Reading a nanobody interface on a YcbK family protein, one mutation at a time

The chemical problem here is a mixed surface. The target offers aromatic rings and a little grease, but arginines and acidic side chains sit right among them. A binder has to bury nonpolar surface and still give the charges suitable partners.

The target is a YcbK family protein from Rhodobacterales, and the binder is a nanobody (VHH). Structures and outcomes alike are computed, not measured: each verdict on binding rests on how a structure prediction model rated the interface. Whether any of these designs really binds is unknown.

Target sequence: MISRRGFIGKVAAAAACSALSAIPALGADLDIPDPVRDNSRLDRLVPLIEPRLDLYNPHTRERKQVLFFGATGYNRAGIREINYLLRDWRQDEVVQMDVRLYWGLAAIRTAAMRDGLSGEIQVNSGFRSKATNDYLRSEGYGAAVNSFHLKGRAIDFVVKGGDVANVARYAQWLEIGGTGHYRGRFVHIDSGKPRVWFG

Starting nanobody: QVKLEESGGGLVQAGGSLRLSCAASGRTSSILDMGWFRQTPGKERELVAAIIRRTGGAHYADSVKGRFTISRDNAKSTVYLQMNSLKPEDTAVYYCAALLVGEYDWYWGPGTQVTVSS

A model of the two together, with the target as the first chain:
């Protein structure tokens, strides 16, 4: 549920860590889609959402706070930072993720901060190569053969201090795409057709 | 649940070698991956190497590629880190870590000190 008292303030660019200048230019020349695509609730909220993510990857222990959109459109350096954090760390493979997911997470962060949470989002899985996906399947992880993670179109996450069920309901309400509620553990979002399941 | 016991740390001269061992006990069938992290004072723990339990595939940090090798003993639920061509910059506390199926954070051992003198 989104608060009617939303406030989207202009955020001064956070000092970007210069270490990310070494990230491959994999996403630098990609055609990043227009943020308003299909008149979903997420699309209507885009002008009101601070385009900032505060991400933690518990597998690599990397943390980034990144602005990904500004007055002139997408911040390509910021997009590259997020893509790198969401990489397949087992295979060290980076892809351009679907930026619809970044807007979805930014909306979720905004709602979390209005609820008094820090807005930090722990990312459990972003891009998964075929090798990594097959491995997780063999271990009984429940990953699909044609997972959206293989396409850079899915993220599994937890909001720090947040209730997984509430976050899943909000992600579903936003109409980001598919929403998986893994009870007590994490939320899955993807940029596929709207659908919901319990894991 | 799972207990991790590291060994093999110590003092070594630059250019030398050490072999770290980590024995896992308890619910070891729950282990998805094992790895080694290291930490210097004032910094976050960083991934050094990880090994995929079932396949033996390995991942390395760029700073250690070509010098360190992670391996396993399937029969003993033990992983090893062979550290060659050691540099003073490798000085750290080295932690064995296990990632359990269904978990998203690492389960840690107590750590072992590695000190590389010039």
């Amino acid at each position: 549920m989104i608060s009617r008292r939303g406030f989207i303030g202009k955020v001064a660019a956070a000092a970007a860590c210069s270490a990310l200048s070494a990230i491959p230019a994999l996403g630098a020349d990609l055609d990043i889609p227009d943020p308003v695509r299909d008149n979903s609730r997420l699309d209507r909220l885009v002008p009101l959402i601070e385009p900032r993510l505060d991400l933690y990857n518990p597998h690599t222990r990397e943390r980034k706070q990144v602005l990904f959109f500004g007055a002139t459109g997408y911040n390509r350096a910021g997009i590259r930072e997020i893509n790198y954090l969401l990489r397949d760390w087992r295979q060290d493979e980076v892809v351009q993720m679907d930026v619809r997911l970044y807007w979805g997470l930014a909306a979720i962060r905004t709602a979390a901060m209005r609820d008094g949470l820090s807005g930090e989002i722990q990312v459990n899985s972003g891009f998964r190569s075929k090798a990594t996906n097959d491995y997780l399947r063999s271990e009984g992880y429940g990953a699909a053969v044609n997972s959206f993670h293989l396409k850079g179109r899915a993220i599994d996450f937890v909001v720090k201090g947040g209730d997984v069920a509430n976050v899943a309901r909000y992600a579903q309400w936003l109409e980001i795409g598919g929403t998986g509620h893994y009870r007590g553990r994490f939320v899955h979002i993807d940029s596929g057709k709207p659908r919901v399941w319990f894991g | 649940q799972v207990k991790l016991e590291e060994s093999g740390g110590g003092l070594v001269q630059a250019g030398g070698s050490l072999r770290l061992s980590c024995a896992a006990s308890g619910r070891t069938s729950s282990i998805l991956d094992m790895g080694w992290f290291r930490q210097t004072p004032g910094k976050e723990r960083e991934l050094v190497a990880a090994i995929i339990r079932r396949t033996g595939g390995a991942h390395y940090a760029d700073s250690v590629k070509g010098r360190f090798t992670i391996s396993r003993d399937n029969a003993k639920s033990t992983v090893y880190l062979q550290m060659n061509s050691l540099k003073p910059e490798d000085t750290a506390v080295y932690y064995c870590a296990a990632l359990l199926v269904g978990e998203y954070d690492w389960y840690w051992g107590p750590g072992t000190q590695v000190t590389v003198s010039s």

Numbering runs sequentially along each chain, so it is not a standard antibody scheme. In the starting model, binder CDR1 and CDR2 face target Y135, E139, W89 and R90, while CDR3 reaches target H59 and N124. Framework E44 pairs with target R61. Each trial changes the reference, meaning the best design so far, and a mutation is kept only if it improves the prediction.

Trial 1 is L32F, in CDR1, and it ranks far worse in the prediction. In the reference, L32 packs against target Y135, L136 and E139, and its backbone hydrogen-bonds to Y135. With F32 the model finds no placement it trusts, so there are no new contacts to read. Possibly the larger, flat ring doesn't fit where leucine did. L32 stays.

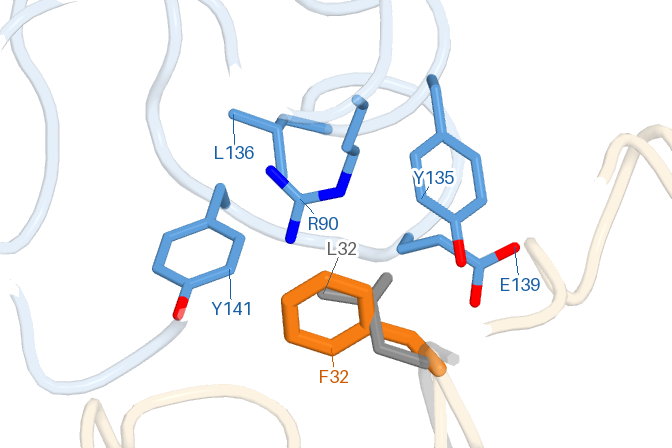
Close-up of L32F, with the old side chain in gray, the new one in orange and target residues R90, Y135, L136, E139 and Y141 in blue. Each close-up shows one of several predicted models, with close polar atoms joined by dashes; the description keeps to bonds found in a majority of the models.

Trial 2 is L32D, at the same position. The predicted effect is strongly negative, and the reference is unchanged. Again the confident pose disappears. Aspartate swaps a greasy side chain for a charged one, likely a poor match for target L136 and for the acidic E139.

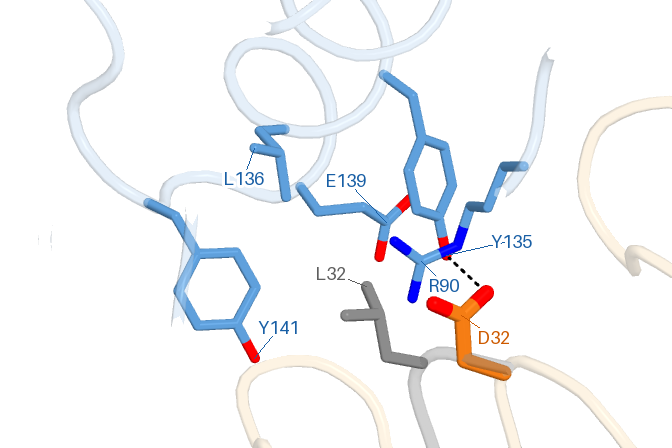
Close-up of L32D, with target residues R90, Y135, L136, E139 and Y141.

Trial 3 is E103W, in CDR3. This one scores far below the reference in the model and is dropped. E103 has no lasting contact with the target, and W103 leaves the complex without a reliable pose. The contacts can't explain the drop; perhaps so bulky a side chain disturbs the loop around it.

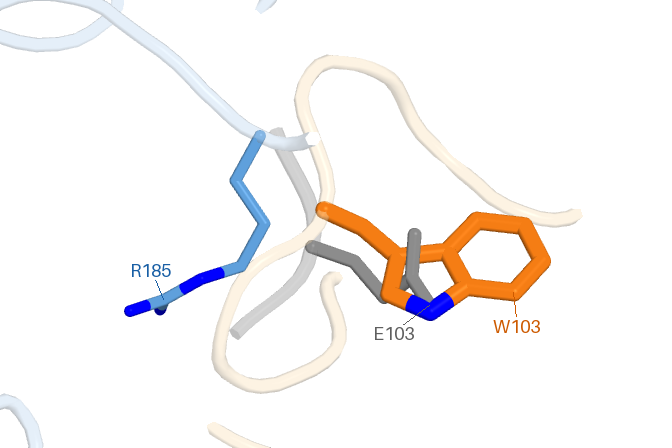
Close-up of E103W, with target residue R185.

Trial 4 is G56R, in CDR2, and it ranks better by prediction, so R56 joins the reference. Neither G56 nor R56 holds a steady target contact. The changes are elsewhere: binder K65 forms a salt bridge with target D92, the G102 backbone hydrogen-bonds to target Y141, and L32 trades packing on L136 for packing on Y141. Why a mutation at 56 would bring these about isn't clear from the contacts.

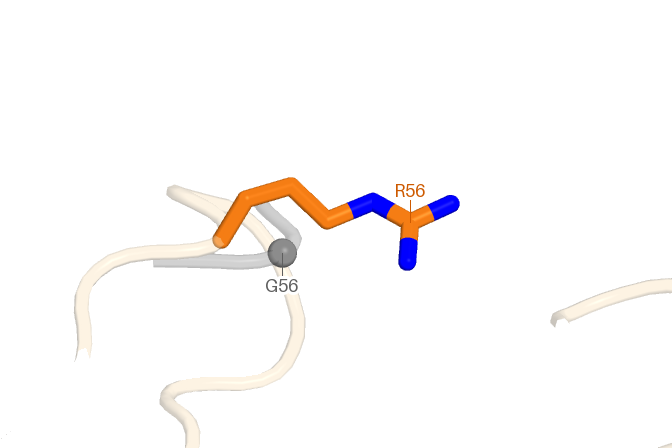
Close-up of G56R, where no target residue is close enough to be drawn.

Trial 5 is Y104N, in CDR3. It ranks about level with the reference in the prediction, so Y104 stays. The tyrosine packs on target N124 and F186. N104 still packs on N124, and its side chain adds hydrogen bonds to N124 and to the backbone of R185, but the F186 contact goes, as do the three contacts gained in trial 4. New polar bonds may roughly offset the lost aromatic packing.

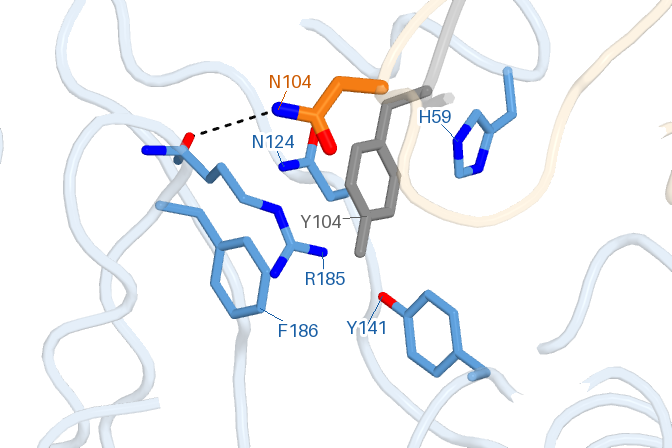
Close-up of Y104N, with target residues H59, N124, Y141, R185 and F186.

Trial 6 is W106Q, also in CDR3, and its predicted effect is strongly negative; W106 remains. The tryptophan packs on target H59 and W89, and its side chain hydrogen-bonds to the backbone of H59. With Q106 no dependable pose is left. Glutamine can still hydrogen-bond but has no aromatic ring, so the lost ring packing is the likelier cause.

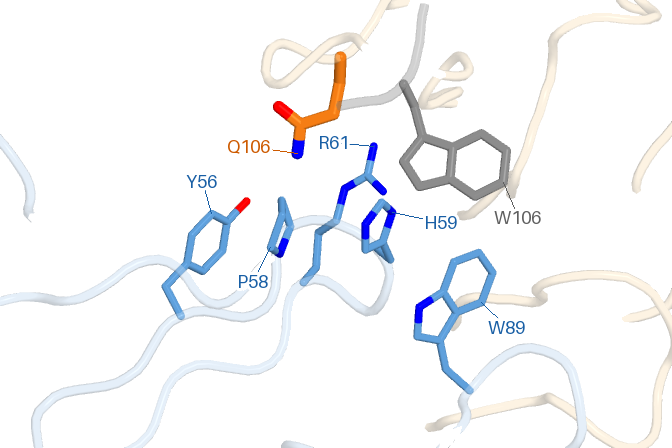
Close-up of W106Q, with target residues Y56, P58, H59, R61 and W89.

Trial 7 is H59Q, in binder CDR2 (not to be confused with the target's own H59). It scores above the reference in the model, and Q59 is carried forward. The histidine packs on target W89 and hydrogen-bonds to that residue's backbone. Q59 moves along the loop, bonding to the backbone of R90 and packing on R90 and Q91. Binder A50 loses its contact with W89. A flexible polar side chain may simply suit this polar stretch better.

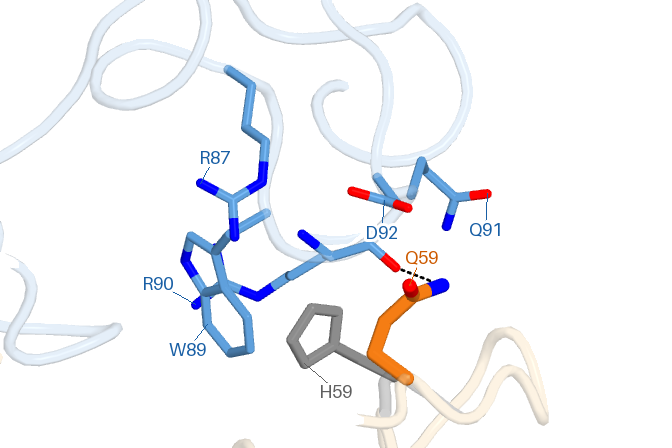
Close-up of H59Q, with target residues R87, W89, R90, Q91 and D92.

Trial 8 is D33Y, in CDR1. It ranks far lower by prediction, and D33 stays. That aspartate makes a salt bridge with target R90 and a hydrogen bond to Y135. The tyrosine variant has no confident pose. Tyrosine carries no negative charge to answer R90, which probably matters here.

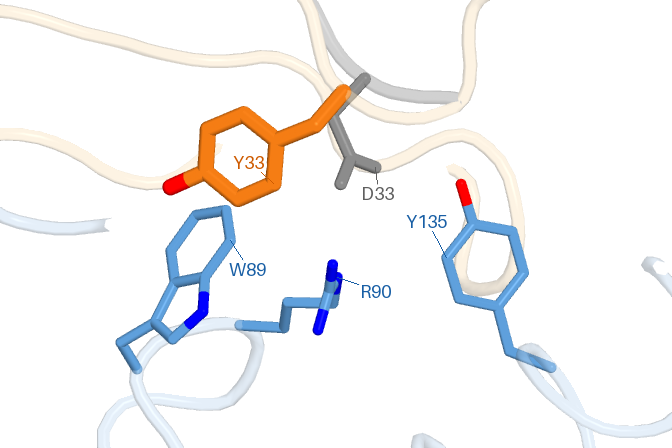
Close-up of D33Y, the variant laid onto the earlier design's pose, with target residues W89, R90 and Y135.

Trial 9 is L32Y, which again ranks far worse in the prediction, leaving the reference as it was. This time the pose survives: Y32 keeps the backbone hydrogen bond to target Y135 and packs on Y135, L136 and E139. The G102 backbone bond to Y141 is lost. That looks small beside the size of the drop, so the contact list doesn't account for it; a ring too large for the space remains a guess.

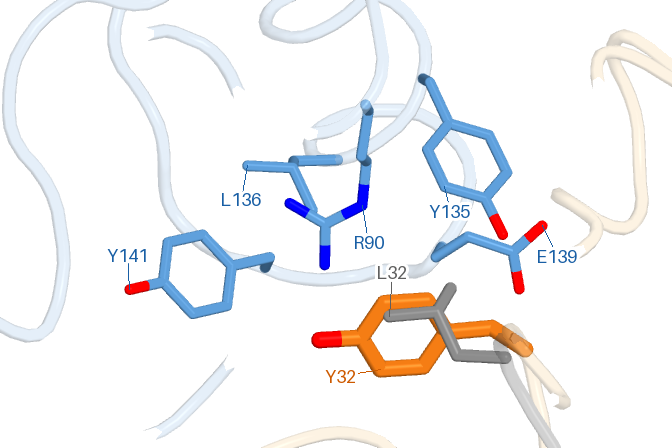
Close-up of L32Y, with target residues R90, Y135, L136, E139 and Y141.

Trial 10 is Q59K, and the model sees next to no difference from the reference, which keeps Q59. K59 gains a salt bridge with target D92, bonds to the backbone of W89 in place of that of R90, and packs on W89 and R90. Binder W106 also picks up a hydrogen bond to the backbone of P58, while G102 loses its bond to Y141. The new charge pair may be balanced by the contacts given up.

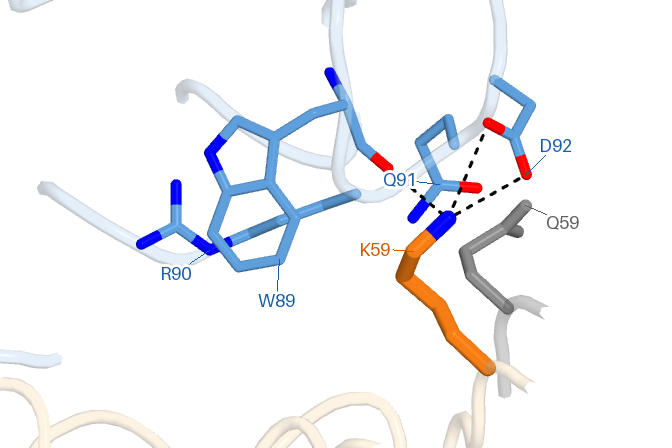
Close-up of Q59K, with target residues W89, R90, Q91 and D92.

Trial 11 is R54I, in CDR2. The predicted effect is strongly negative, so R54 stays. The arginine packs on target Y135 and E139 and forms a salt bridge with E139. I54 packs on R90, T132 and Y135 instead, and D33 loses its hydrogen bond to Y135. Some neighbors gain contacts, yet isoleucine cannot pair with the acid at E139, which is the plainest reason for the fall.

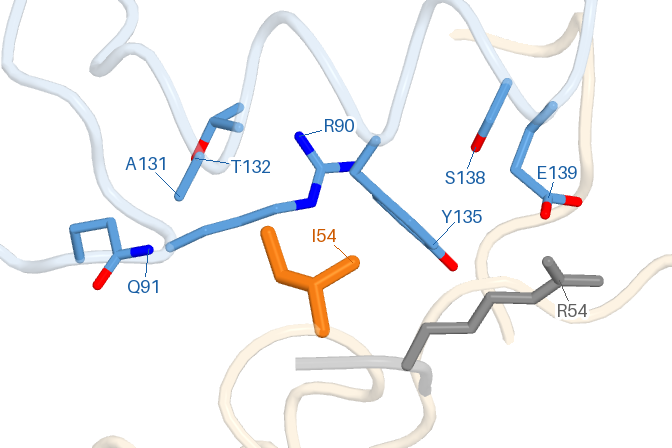
Close-up of R54I, with target residues R90, Q91, A131, T132, Y135, S138 and E139.

Trial 12 is L99R, in CDR3, and it scores far below the reference in the prediction; L99 is retained. The leucine packs on target H59. With R99 the model has no pose it can stand behind. A long, charged side chain is probably a poor replacement for a compact nonpolar one here.

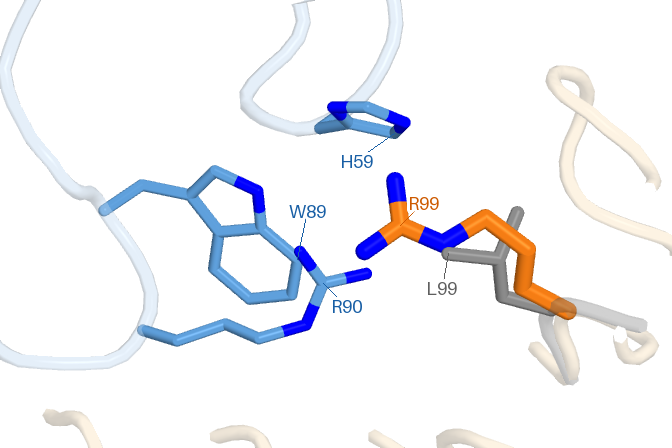
Close-up of L99R, the variant laid onto the earlier design's pose, with target residues H59, W89 and R90.

Trial 13 is L32W. It ranks far worse by prediction, and leucine keeps the position. W32 retains the backbone bond to target Y135 and packs on L136, E139 and Y141, but no longer on Y135. G102 loses its bond to Y141 as well. Contacts are plentiful, so bulk is again the likelier problem than any shortage of touching surface.

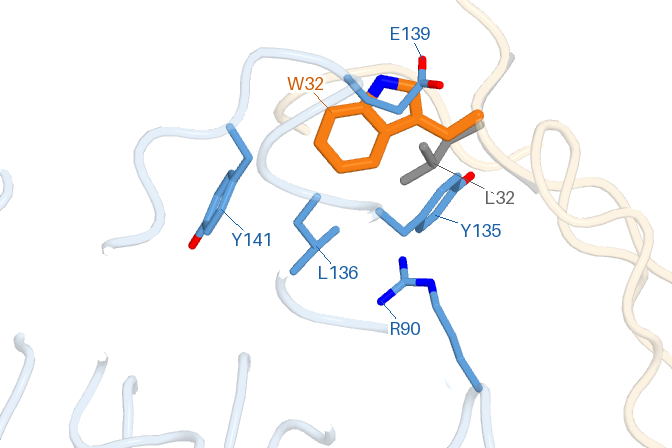
Close-up of L32W, with target residues R90, Y135, L136, E139 and Y141.

Trial 14 is L99D, and the predicted effect is strongly negative; the reference doesn't change. The packing on target H59 gives way to a model without a trustworthy pose. Arginine and aspartate have opposite charges and both fall far at 99, so the trouble is more likely the loss of a nonpolar side chain than the sign of the charge.

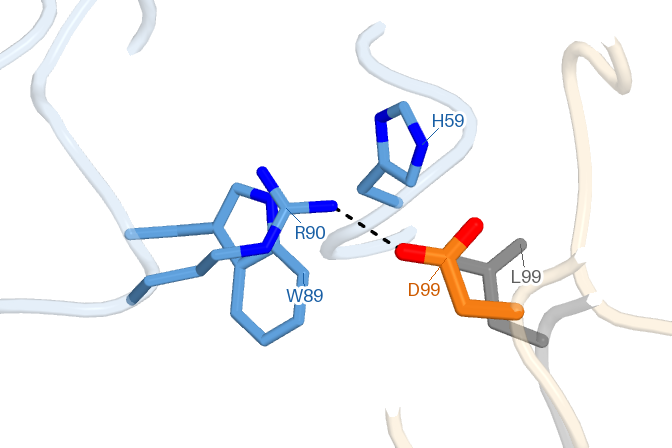
Close-up of L99D, with target residues H59, W89 and R90.

Trial 15 is D33S. In the prediction it ranks far lower, and D33 stays. Serine is small and polar but uncharged, so it can't replace the salt bridge with target R90, and the confident pose is gone. Tyrosine lacks that charge too, so both results fit a need for the acid.

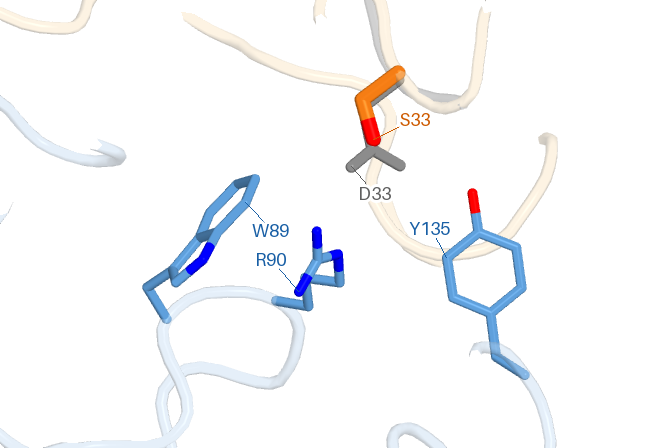
Close-up of D33S, the variant laid onto the earlier design's pose, with target residues W89, R90 and Y135.

Trial 16 is I52M, in CDR2, and it ranks better in the model, so M52 enters the reference. Both side chains pack on target R90 and Y135. Elsewhere, Y104 gains a hydrogen bond to Y141, while R54 loses its packing on Y135 and G102 its backbone bond to Y141. The contacts give only a partial account; methionine's more flexible chain may settle better against the same two residues.

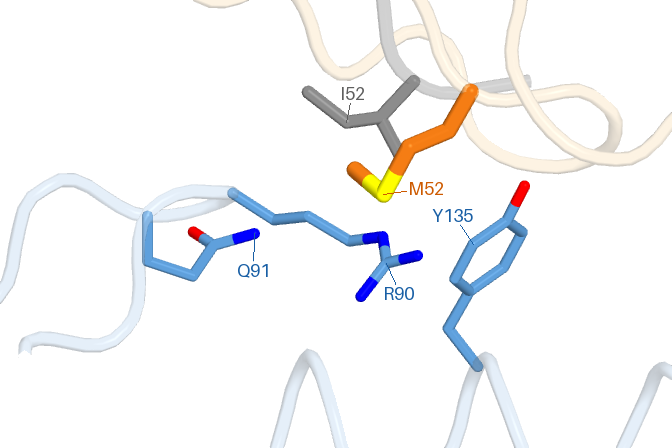
Close-up of I52M, with target residues R90, Q91 and Y135.

Trial 17 is R54K. It ranks about the same as the reference in the prediction, so arginine stays. K54 keeps the salt bridge with target E139 and adds a hydrogen bond to S138, but gives up the packing on E139. Keeping the positive charge probably explains why so little changes.

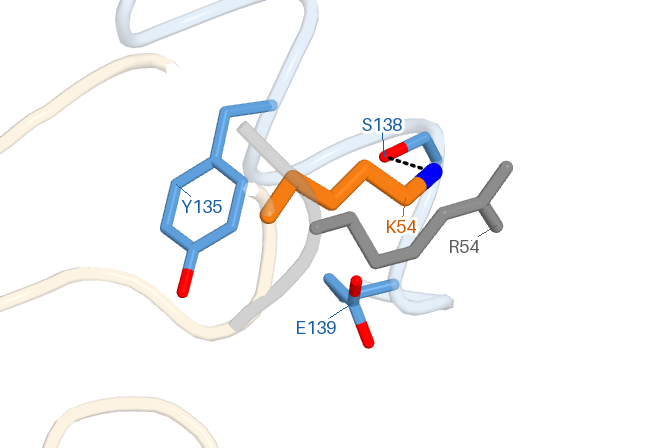
Close-up of R54K, with target residues Y135, S138 and E139.

The overall best is therefore the start plus G56R, H59Q and I52M, and it ranks far better than the start in the prediction.

Final nanobody: QVKLEESGGGLVQAGGSLRLSCAASGRTSSILDMGWFRQTPGKERELVAAIMRRTRGAQYADSVKGRFTISRDNAKSTVYLQMNSLKPEDTAVYYCAALLVGEYDWYWGPGTQVTVSS

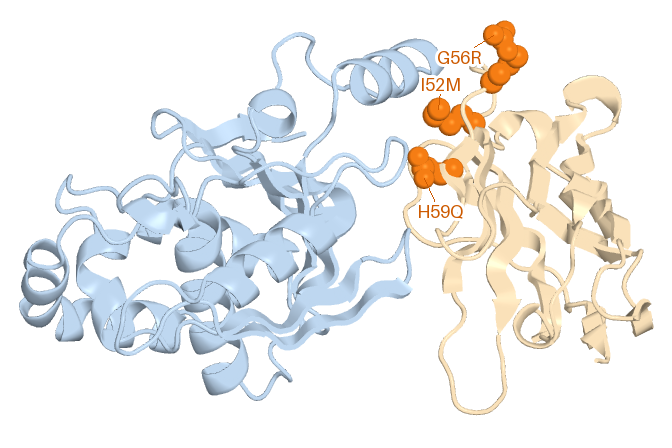
The whole final complex, with the target in pale blue, the binder in pale orange and the side chains that differ from the start (M52, R56 and Q59) as orange spheres.

So what does this target want from a binder? The predictions favor leucine at 32, next to target Y135 and E139: phenylalanine, tyrosine, tryptophan and aspartate all fall far. They favor an acid at 33 to pair with R90, and a positive charge at 54 to pair with E139, where lysine does about as well as arginine. In CDR3, they favor a nonpolar side chain at 99 against target H59, and tryptophan at 106 across H59 and W89, though glutamine is the only alternative tried there.

Other positions look more forgiving. At 59, glutamine beats histidine and lysine matches it; at 104, tyrosine and asparagine come out level. Methionine is favored over isoleucine at 52, and arginine over glycine at 56, though the reason at 56 stays open. What to avoid is bulk at 32, charge at 32 or 99, losing the charge at 33 or 54, and tryptophan at 103. One loose end is binder D62, which still sits near target D92, like charge by like charge, and was never varied.